Engineer: Let's start with the two molecules. The target is a tyrosine-protein phosphatase from Bacillaceae, perhaps only one domain of it, and the binder is a nanobody of 120 residues. Both are numbered sequentially along the chain shown, not by an antibody scheme.
Target sequence: MIDLHSHILPGIDDGAGTIQDSIEMARAAQVNGIHTVVATPHHKNGAWDNSGQDIPHLVDYVNESLKSARIDVKVLPGQENRINGELVNDLKKGISIGLNHSRYVFVEFSSAQVPRYAKQLLFELQVEGYVPVIVHPERTKAFREEPDLLHEFVKNGALTQVTAHCFTGKVHKSIKQFAEDMVIHNLTHVVSTDAHNIDMRPFDLRESYDYIDHQLGSECVDTFLENAERIIENRDPLLDEPLKIKNKKKFLGLF
Starting nanobody: QVQLVESGGGLVQAGGSLRLSCAASGSILLILLMGWYRQAPGKQREVVATSSSSGTTTYADSVKGRFTISRDNDKNTVDLQMNNLKPEDTADYYCRAAIISISDGAGGYWGQGTQVTVSS

Modelled complex:
Amino acid sequence: MIDLHSHILPGIDDGAGTIQDSIEMARAAQVNGIHTVVATPHHKNGAWDNSGQDIPHLVDYVNESLKSARIDVKVLPGQENRINGELVNDLKKGISIGLNHSRYVFVEFSSAQVPRYAKQLLFELQVEGYVPVIVHPERTKAFREEPDLLHEFVKNGALTQVTAHCFTGKVHKSIKQFAEDMVIHNLTHVVSTDAHNIDMRPFDLRESYDYIDHQLGSECVDTFLENAERIIENRDPLLDEPLKIKNKKKFLGLF
Amino acid sequence: QVQLVESGGGLVQAGGSLRLSCAASGSILLILLMGWYRQAPGKQREVVATSSSSGTTTYADSVKGRFTISRDNDKNTVDLQMNNLKPEDTADYYCRAAIISISDGAGGYWGQGTQVTVSS
Repeated sequence: MIDLHSHILPGIDDGAGTIQDSIEMARAAQVNGIHTVVATPHHKNGAWDNSGQDIPHLVDYVNESLKSARIDVKVLPGQENRINGELVNDLKKGISIGLNHSRYVFVEFSSAQVPRYAKQLLFELQVEGYVPVIVHPERTKAFREEPDLLHEFVKNGALTQVTAHCFTGKVHKSIKQFAEDMVIHNLTHVVSTDAHNIDMRPFDLRESYDYIDHQLGSECVDTFLENAERIIENRDPLLDEPLKIKNKKKFLGLF
Repeated sequence: QVQLVESGGGLVQAGGSLRLSCAASGSILLILLMGWYRQAPGKQREVVATSSSSGTTTYADSVKGRFTISRDNDKNTVDLQMNNLKPEDTADYYCRAAIISISDGAGGYWGQGTQVTVSS
């Protein structure tokens, strides 16, 4: 398996604290059946700036340390970009990078809202040849309250990544239900862990795939496995027509 | 062992200037990103400015045009020139660097901090 979303680099954000923490996380990823992990440290979230010019050097160091520890996991460079007005220019300068230097760019919103400039920015990204991948949209209240907004972004070319943890039963039921609705309505394209440690936020990708296989359909898992590979190889993903999530409250109000 | 040591903090009147300096020392193979962070009383730590290993700089919106980061790779130093200081710039300022060390491992390293107080 390939995990596109992790905080495995040592000491540069709220993930791994030391190189030993990175090694323990990679060992846990291997036990989970993950052979490839993309490092996506926080960038421009107010708390952390981590330049795409420096991330690959730390990735190389982590890979050498994993080789010395005989851990059969490969780490690839990436970045979790908090949405900001400079993102297009930062990609051109190499301050921001896509997953494994591909055209696929992780974009994070705040937990509360989607900024007014988001639609224009995601359009400009695509004009420049990038593909925005909205990470953990299930954590953004604005998307849960108005699912049609998320549908509009996906219909206009954005991909999404849902957090594996939503399916392991450790989140609020409303977030889990929204994540399941995203899967069955073709509003998500990959599942990834957003792992930060081995305890509270671990690599739980296998368990999430087992849940999806049994509860939502094995064809969903096949799509997510294939898309993770296609993304790191800069190939076109498998896409289905995005469907609108029905708002039960509005439906009942019509009667 | 790797150490980051800040200097140049102090008390200054609004509209004044300060220059912070940070020196990295110890068993260092490579210094990657260097930068300045700050934490005001009761607030979360925030990034102020960074300089990548290639010399590319970034600034928080609140300091653009007032602060200038500069880096000396021969001395392993990073400086922050702070002009037109405002009371809201009052904070503890921390040097941070991503470092590959011979003895201490790779990752982010922090200085002890230096206090900046801007009086009205």
How does the starting design sit?

Analyst: First, a caution: every structure here is a model and every binding effect a score computed from such models, so nothing has been measured. In the modelled pose, the nanobody covers target loops around P10 to T18 and H43 to Q53, plus the helix carrying D54, H57, L58 and Y61. From CDR1, binder L32 rests against target D54, H57 and L58. In CDR2, binder S52 and T56 hydrogen-bond to target Q53, S53 bonds to target D54 through both backbone and side chain, and T58 bonds to target D49. In CDR3, the R96 side chain reaches the backbone of target I12 and D49 as well as N50, and lies against W48. Binder I100 and A106 meet target Y61, while G108 pairs backbone to backbone with target P10. Framework residues Y37, V47 and W110 fill in around target G46, W48 and D49.

Engineer: The first step is S53N/T58W/R96F, two substitutions in CDR2 and one in CDR3. What happens?

Analyst: Predicted affinity is far lower, so the starting design remains the current lead. The model finds no dependable placement for the three new side chains, so the drop can't be divided among them. What they replace is clear: the bonds of S53 to target D54, of T58 to target D49, and of R96 to the target's loops. One likely factor is that phenylalanine at 96 can't make arginine's hydrogen bonds.

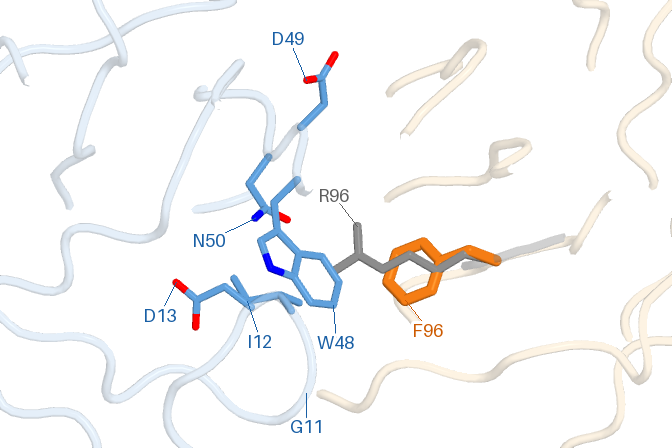
Close-up of R96F laid onto the earlier pose, with the old side chain gray, the new one orange and target residues G11, I12, D13, W48, D49 and N50 blue. These views use one predicted model apiece and draw its polar contacts as dashes; the text follows the consensus of the predictions, so the two can differ.

Engineer: Next, S53F alone, in CDR2.

Analyst: Computed binding goes down, and the current lead is unchanged. Binder S53 holds target D54 with two hydrogen bonds; F53 keeps only a light touch there. Nearby, L32 loses its contact with target D54 and H57, and S52 switches its bond from Q53 to D54. The probable cause is polarity, since a phenylalanine side chain can't replace serine's hydrogen bond.

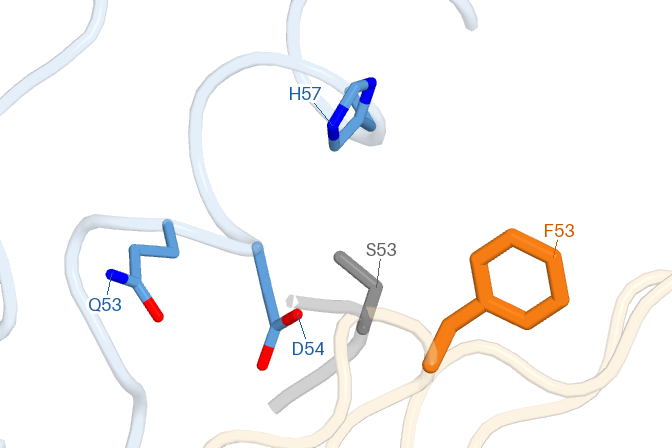
Close-up of S53F, with target residues Q53, D54 and H57.

Engineer: What about S103D, in CDR3?

Analyst: The modelled interaction gets weaker, and the current lead stays. Neither S103 nor D103 has a steady contact with the target, so the contacts don't explain the result. A tentative reading is long-range repulsion, because the new negative charge faces a target surface that already carries D13, D49 and D54.

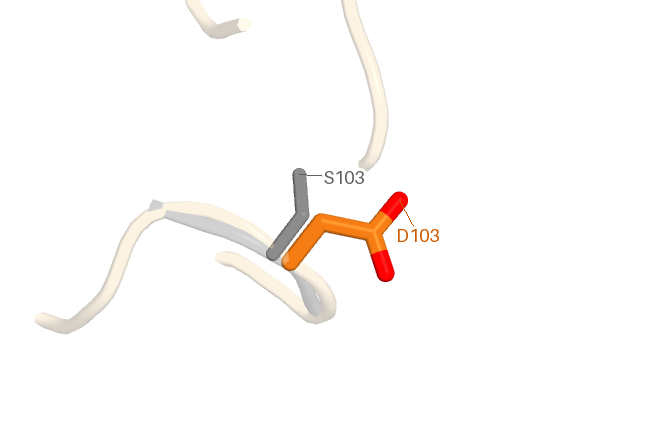
Close-up of S103D, where no target residue is close enough to be drawn.

Engineer: Then L33P/R96K/I100T, one substitution in CDR1 and two in CDR3.

Analyst: There is a large fall in predicted affinity, and the design is not carried forward. In the current lead, binder L33 lies against target D54, R96 grips the I12, W48, D49 and N50 region, and I100 covers Y61. None of the replacements is placed reliably, so no single one can be blamed. Proline restricts the backbone, which may suit this CDR1 loop poorly.

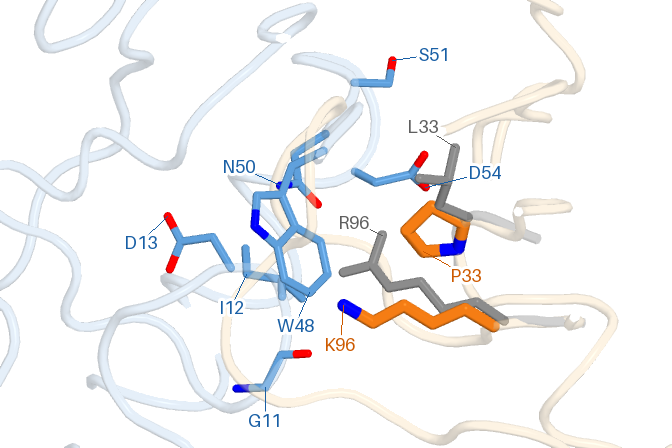
Close-up of R96K and L33P laid onto the earlier pose, with target residues G11, I12, D13, W48, N50, S51 and D54.

Engineer: The next step changes three neighbours in CDR3: A106K/G107S/G108D.

Analyst: Computed binding goes down sharply, leaving the current lead in place. Binder A106 sits against target Y61, G107 lies near P10 and L58, and G108 makes its backbone pair with P10. The model can't place the new residues with confidence. All three are larger than what they replace, and this close-fitting stretch may lack the room, though the step doesn't show which one matters most.

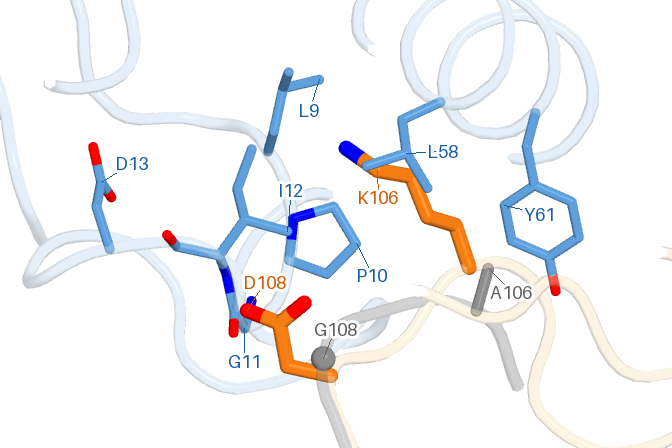
Close-up of A106K and G108D laid onto the earlier pose, with target residues L9, P10, G11, I12, D13, L58 and Y61.

Engineer: And T58K by itself, in CDR2?

Analyst: Predicted affinity is much lower, so T58 stays. The lysine does find partners, forming salt bridges with target E86 and D90 and keeping its contact with I95. Binder K64 also gains a salt bridge with E86. Against that, the hydrogen bond to target D49 is gone, and K58 lies close to target K44. Repulsion between those two positive charges is a plausible part of the cost.

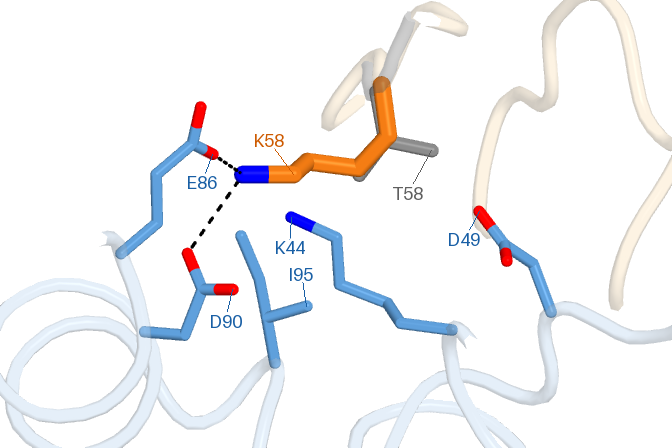
Close-up of T58K, with target residues K44, D49, E86, D90 and I95.

Engineer: S52I, also in CDR2.

Analyst: The modelled interaction gets far weaker, and the current lead holds. Binder S52 bonds to target Q53 and rests against it, whereas I52 has no trustworthy position. Isoleucine is bulkier and can't hydrogen-bond through its side chain; the extra bulk is the likelier problem, but that is only an inference.

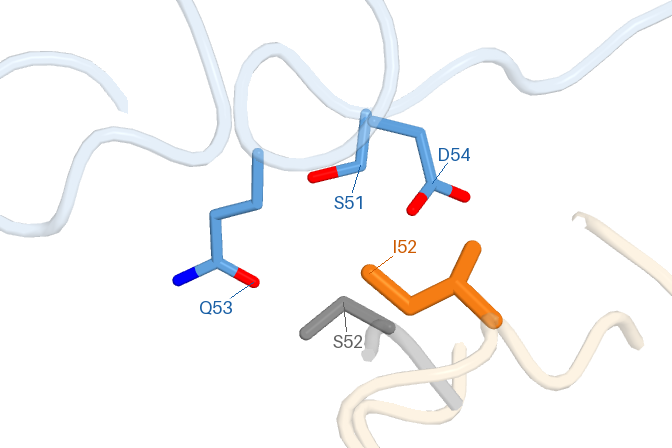
Close-up of S52I, with target residues S51, Q53 and D54.

Engineer: Now L29R/L32F/S53F, which puts two substitutions in CDR1 and one in CDR2.

Analyst: Predicted affinity is higher, and this design becomes the current lead. Binder F32 lies against target I12, D54 and L58, where L32 touched D54, H57 and L58. R29 only brushes Y61, and F53 touches D54 lightly. Binder S52 now bonds to D54 instead of Q53, S54 gains a bond to D54, and T56 lets go of I95. S53F lowers computed binding when made alone, so the gain depends on L29R, L32F or the combination. The broad aromatic face of F32 may help, but no variant isolates it.

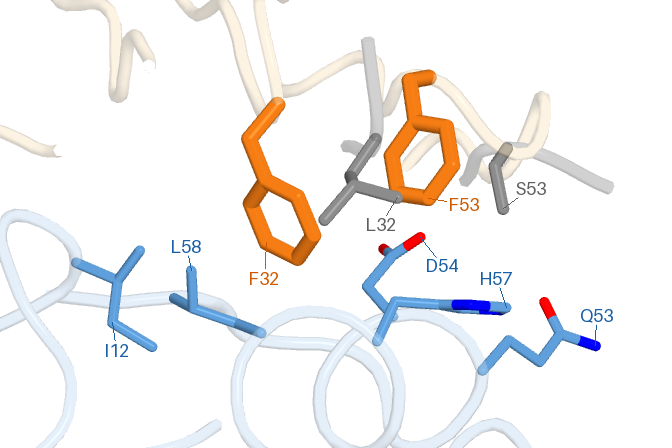
Close-up of L32F and S53F, with target residues I12, Q53, D54, H57 and L58.

Engineer: From that design, A106V in CDR3.

Analyst: Computed binding drops a long way, and the alanine is kept. In the current lead, A106 touches target P10 and Y61, and its backbone bonds to both I19 and Y61. V106 keeps the I19 pairing and adds contact with L58, but loses the backbone bond to Y61. The larger side chain perhaps nudges the loop out of place.

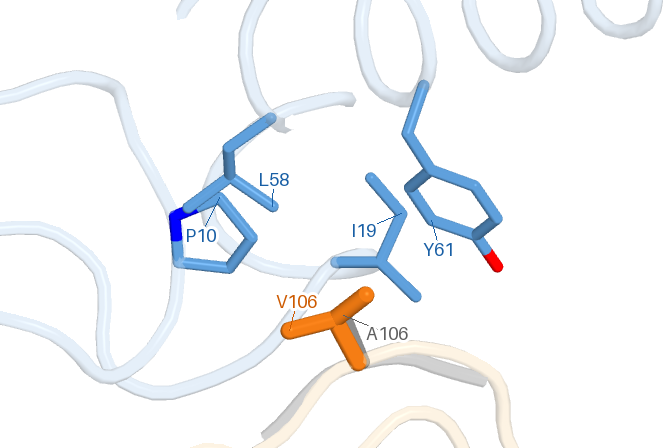
Close-up of A106V, with target residues P10, I19, L58 and Y61.

Engineer: L33N/T58S/R96F comes next, with one substitution in each CDR.

Analyst: The modelled interaction is weaker, and the current lead doesn't change. Binder N33 gains a hydrogen bond to target N50, and S58 keeps both the bond and the contact that T58 has with D49. F96 still lies against W48 but loses the bond from R96's side chain to the backbone of G11. That lost polar contact is a reasonable suspect, though the three substitutions aren't tested separately.

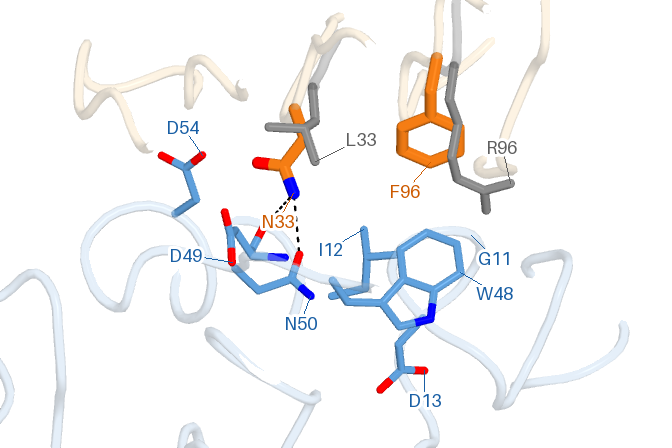
Close-up of R96F and L33N, with target residues G11, I12, D13, W48, D49, N50 and D54.

Engineer: What does S52G do, in CDR2?

Analyst: Predicted affinity goes up, and S52G joins the current lead. This happens even though S52 gives up its hydrogen bond to target D54 and G52 only grazes that residue. The neighbours gain instead: F32 also reaches H57, the backbone of F53 bonds to D54, and S54 settles against Q53. A plausible reason is that removing the side chain gives them room to fit more closely.

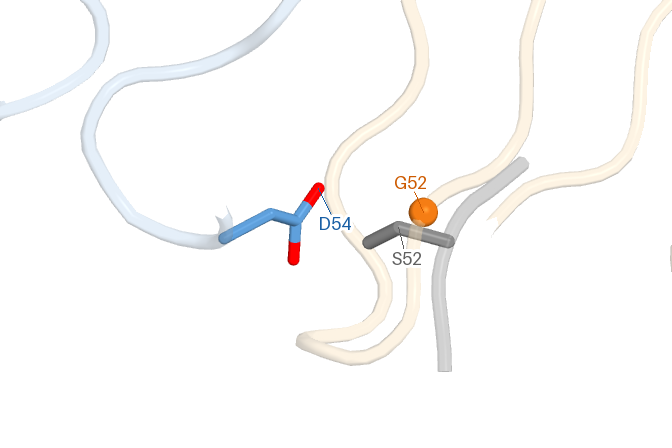
Close-up of S52G, with target residue D54.

Engineer: A106S, a small change in CDR3.

Analyst: Computed binding is lower, and A106 remains. Binder S106 keeps its backbone pairing with target I19 and gains a side-chain bond to Y61, but it loses the backbone bond to Y61 and the contact with P10. As with valine, the likely reading is that even modest extra size is unwelcome here.

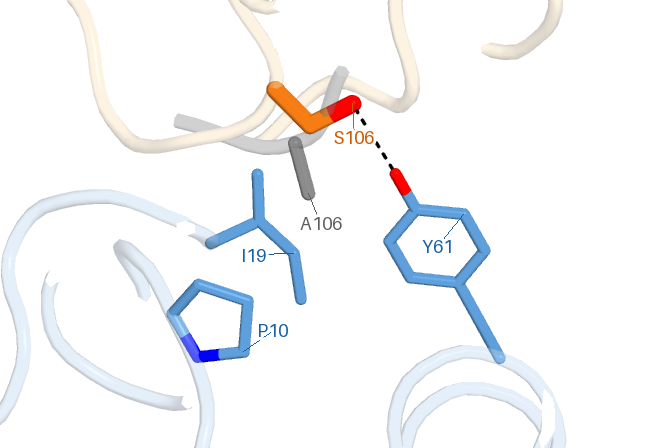
Close-up of A106S, with target residues P10, I19 and Y61.

Engineer: Then L33I/G52N/R96K, again one substitution in each CDR.

Analyst: Predicted affinity is far lower, and the current lead is kept. The model moves the nanobody to a different place on the target. There, I33 lies against target F123 and Q126, N52 against F123 and N156, and K96 has no steady contact. In the current lead, R96 bonds to the backbone of G11 and covers W48. Losing that anchor may contribute, but the three changes can't be separated.

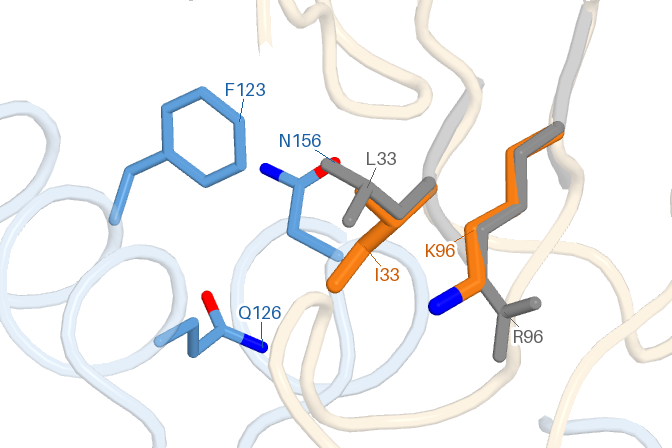
Close-up of L33I and R96K, the old binder laid onto the new pose, with target residues F123, Q126 and N156.

Engineer: R96S/I100H/G107V, all in CDR3?

Analyst: The modelled interaction weakens greatly, so none of these is adopted. The residues replaced are R96 at target G11 and W48, I100 at Y61, and G107 close to G11, G17 and T18. Their substitutes have no reliable placement. Serine is too short to reach as arginine does, which could account for part of the loss.

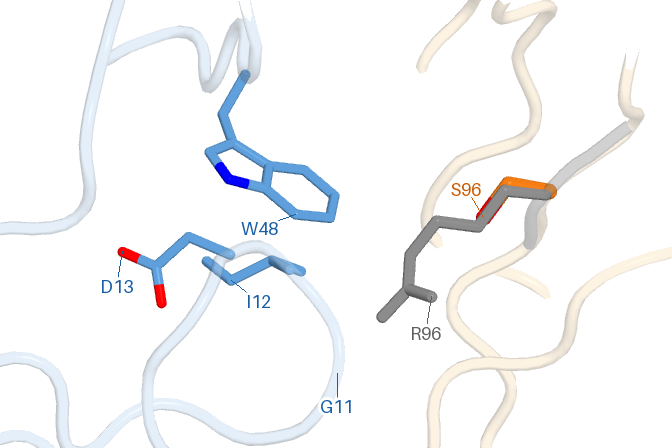
Close-up of R96S laid onto the earlier pose, with target residues G11, I12, D13 and W48.

Engineer: T50Y/F53I/I100M, two in CDR2 and one in CDR3.

Analyst: Computed binding falls heavily, and the current lead stands. On contacts alone this is surprising. Binder Y50 bonds to target D54 and the backbone of S51, I53 keeps its backbone bond to D54, and M100 still covers Y61. Elsewhere, F32 leaves I12 and D54 for Y61, and Y37 loses W48. The large tyrosine may disturb those neighbours, but the contacts don't fully explain so large a drop.

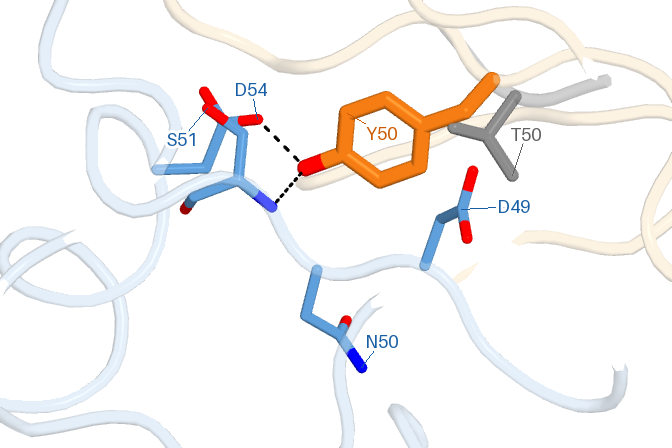
Close-up of T50Y, with target residues D49, N50, S51 and D54.

Engineer: F32N/I100L/G108K, one in CDR1 and two in CDR3.

Analyst: There is a large decrease in predicted affinity, and the current lead is unchanged. Binder F32 covers target I12, D54, H57 and L58, I100 covers Y61, and G108 pairs through its backbone with G17. The model gives no dependable position for any replacement. Asparagine lacks the aromatic surface of F32, a likely loss, although its share is unknown.

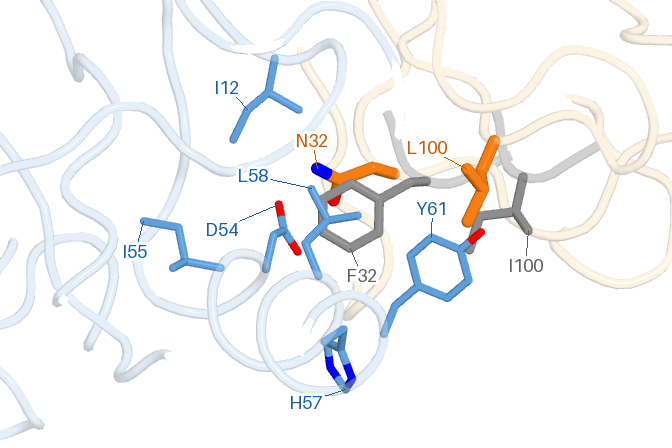
Close-up of F32N and I100L laid against target residues I12, D54, I55, H57, L58 and Y61.

Engineer: And F32D on its own?

Analyst: Predicted affinity is much lower, and F32 is retained. The modelled nanobody leaves the site altogether: D32 now touches target V171 and bonds to the backbone of H172. At the original site, a negative charge would sit near target D54, so repulsion probably contributes.

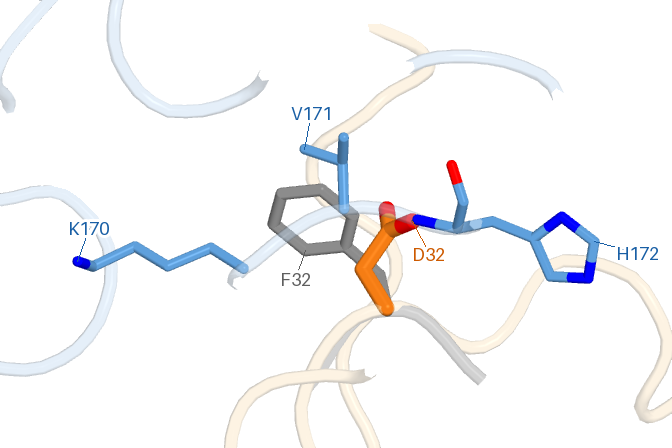
Close-up of F32D, the old binder laid onto the new pose, with target residues K170, V171 and H172.

Engineer: That completes the steps. Which design finishes in front?

Analyst: The one that combines L29R, L32F, S52G and S53F. Its predicted affinity is far higher than the starting design's, and its modelled interface is confident.
Final nanobody: QVQLVESGGGLVQAGGSLRLSCAASGSIRLIFLMGWYRQAPGKQREVVATSGFSGTTTYADSVKGRFTISRDNDKNTVDLQMNNLKPEDTADYYCRAAIISISDGAGGYWGQGTQVTVSS

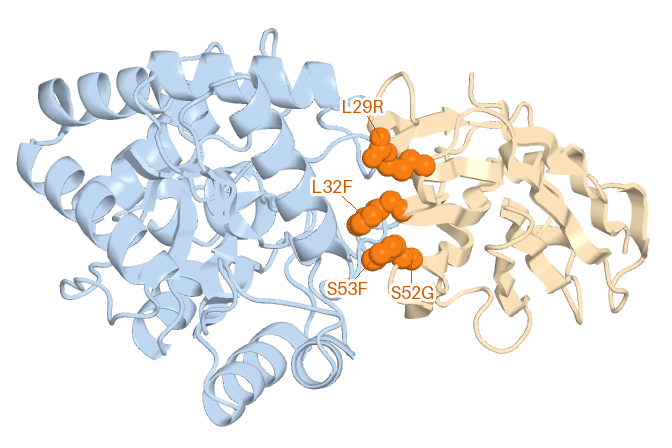
The whole final complex, with the target pale blue, the binder pale orange and the side chains that differ from the start as orange spheres.

Engineer: So what does this target want from a binder?

Analyst: The predictions favor an aromatic side chain at binder position 32, lying over target I12, D54, H57 and L58. Aspartate there costs a great deal by itself, and asparagine appears only in a poor combination. Position 52 favors glycine: removing the serine side chain helps, isoleucine hurts badly, and asparagine does poorly in company. Phenylalanine at 53 is context-dependent, unfavorable alone at the start yet part of the final design.

In CDR3, position 106 wants alanine, since both serine and valine lower computed binding on their own. Arginine at 96 looks valuable for reaching the target's loop backbone and covering W48. Phenylalanine, lysine and serine all accompany losses there, but always alongside other changes. The same doubt applies to isoleucine at 100, which faces Y61, and to the glycines at 107 and 108. At 58, threonine suits D49, while lysine is strongly unfavorable.

What to avoid, then, is bulk where the loops fit closely, and added negative charge facing this acidic surface, as F32D and perhaps S103D suggest. New contacts alone are also a poor guide: T58K and the T50Y combination both gain some, and both are predicted to bind far more weakly.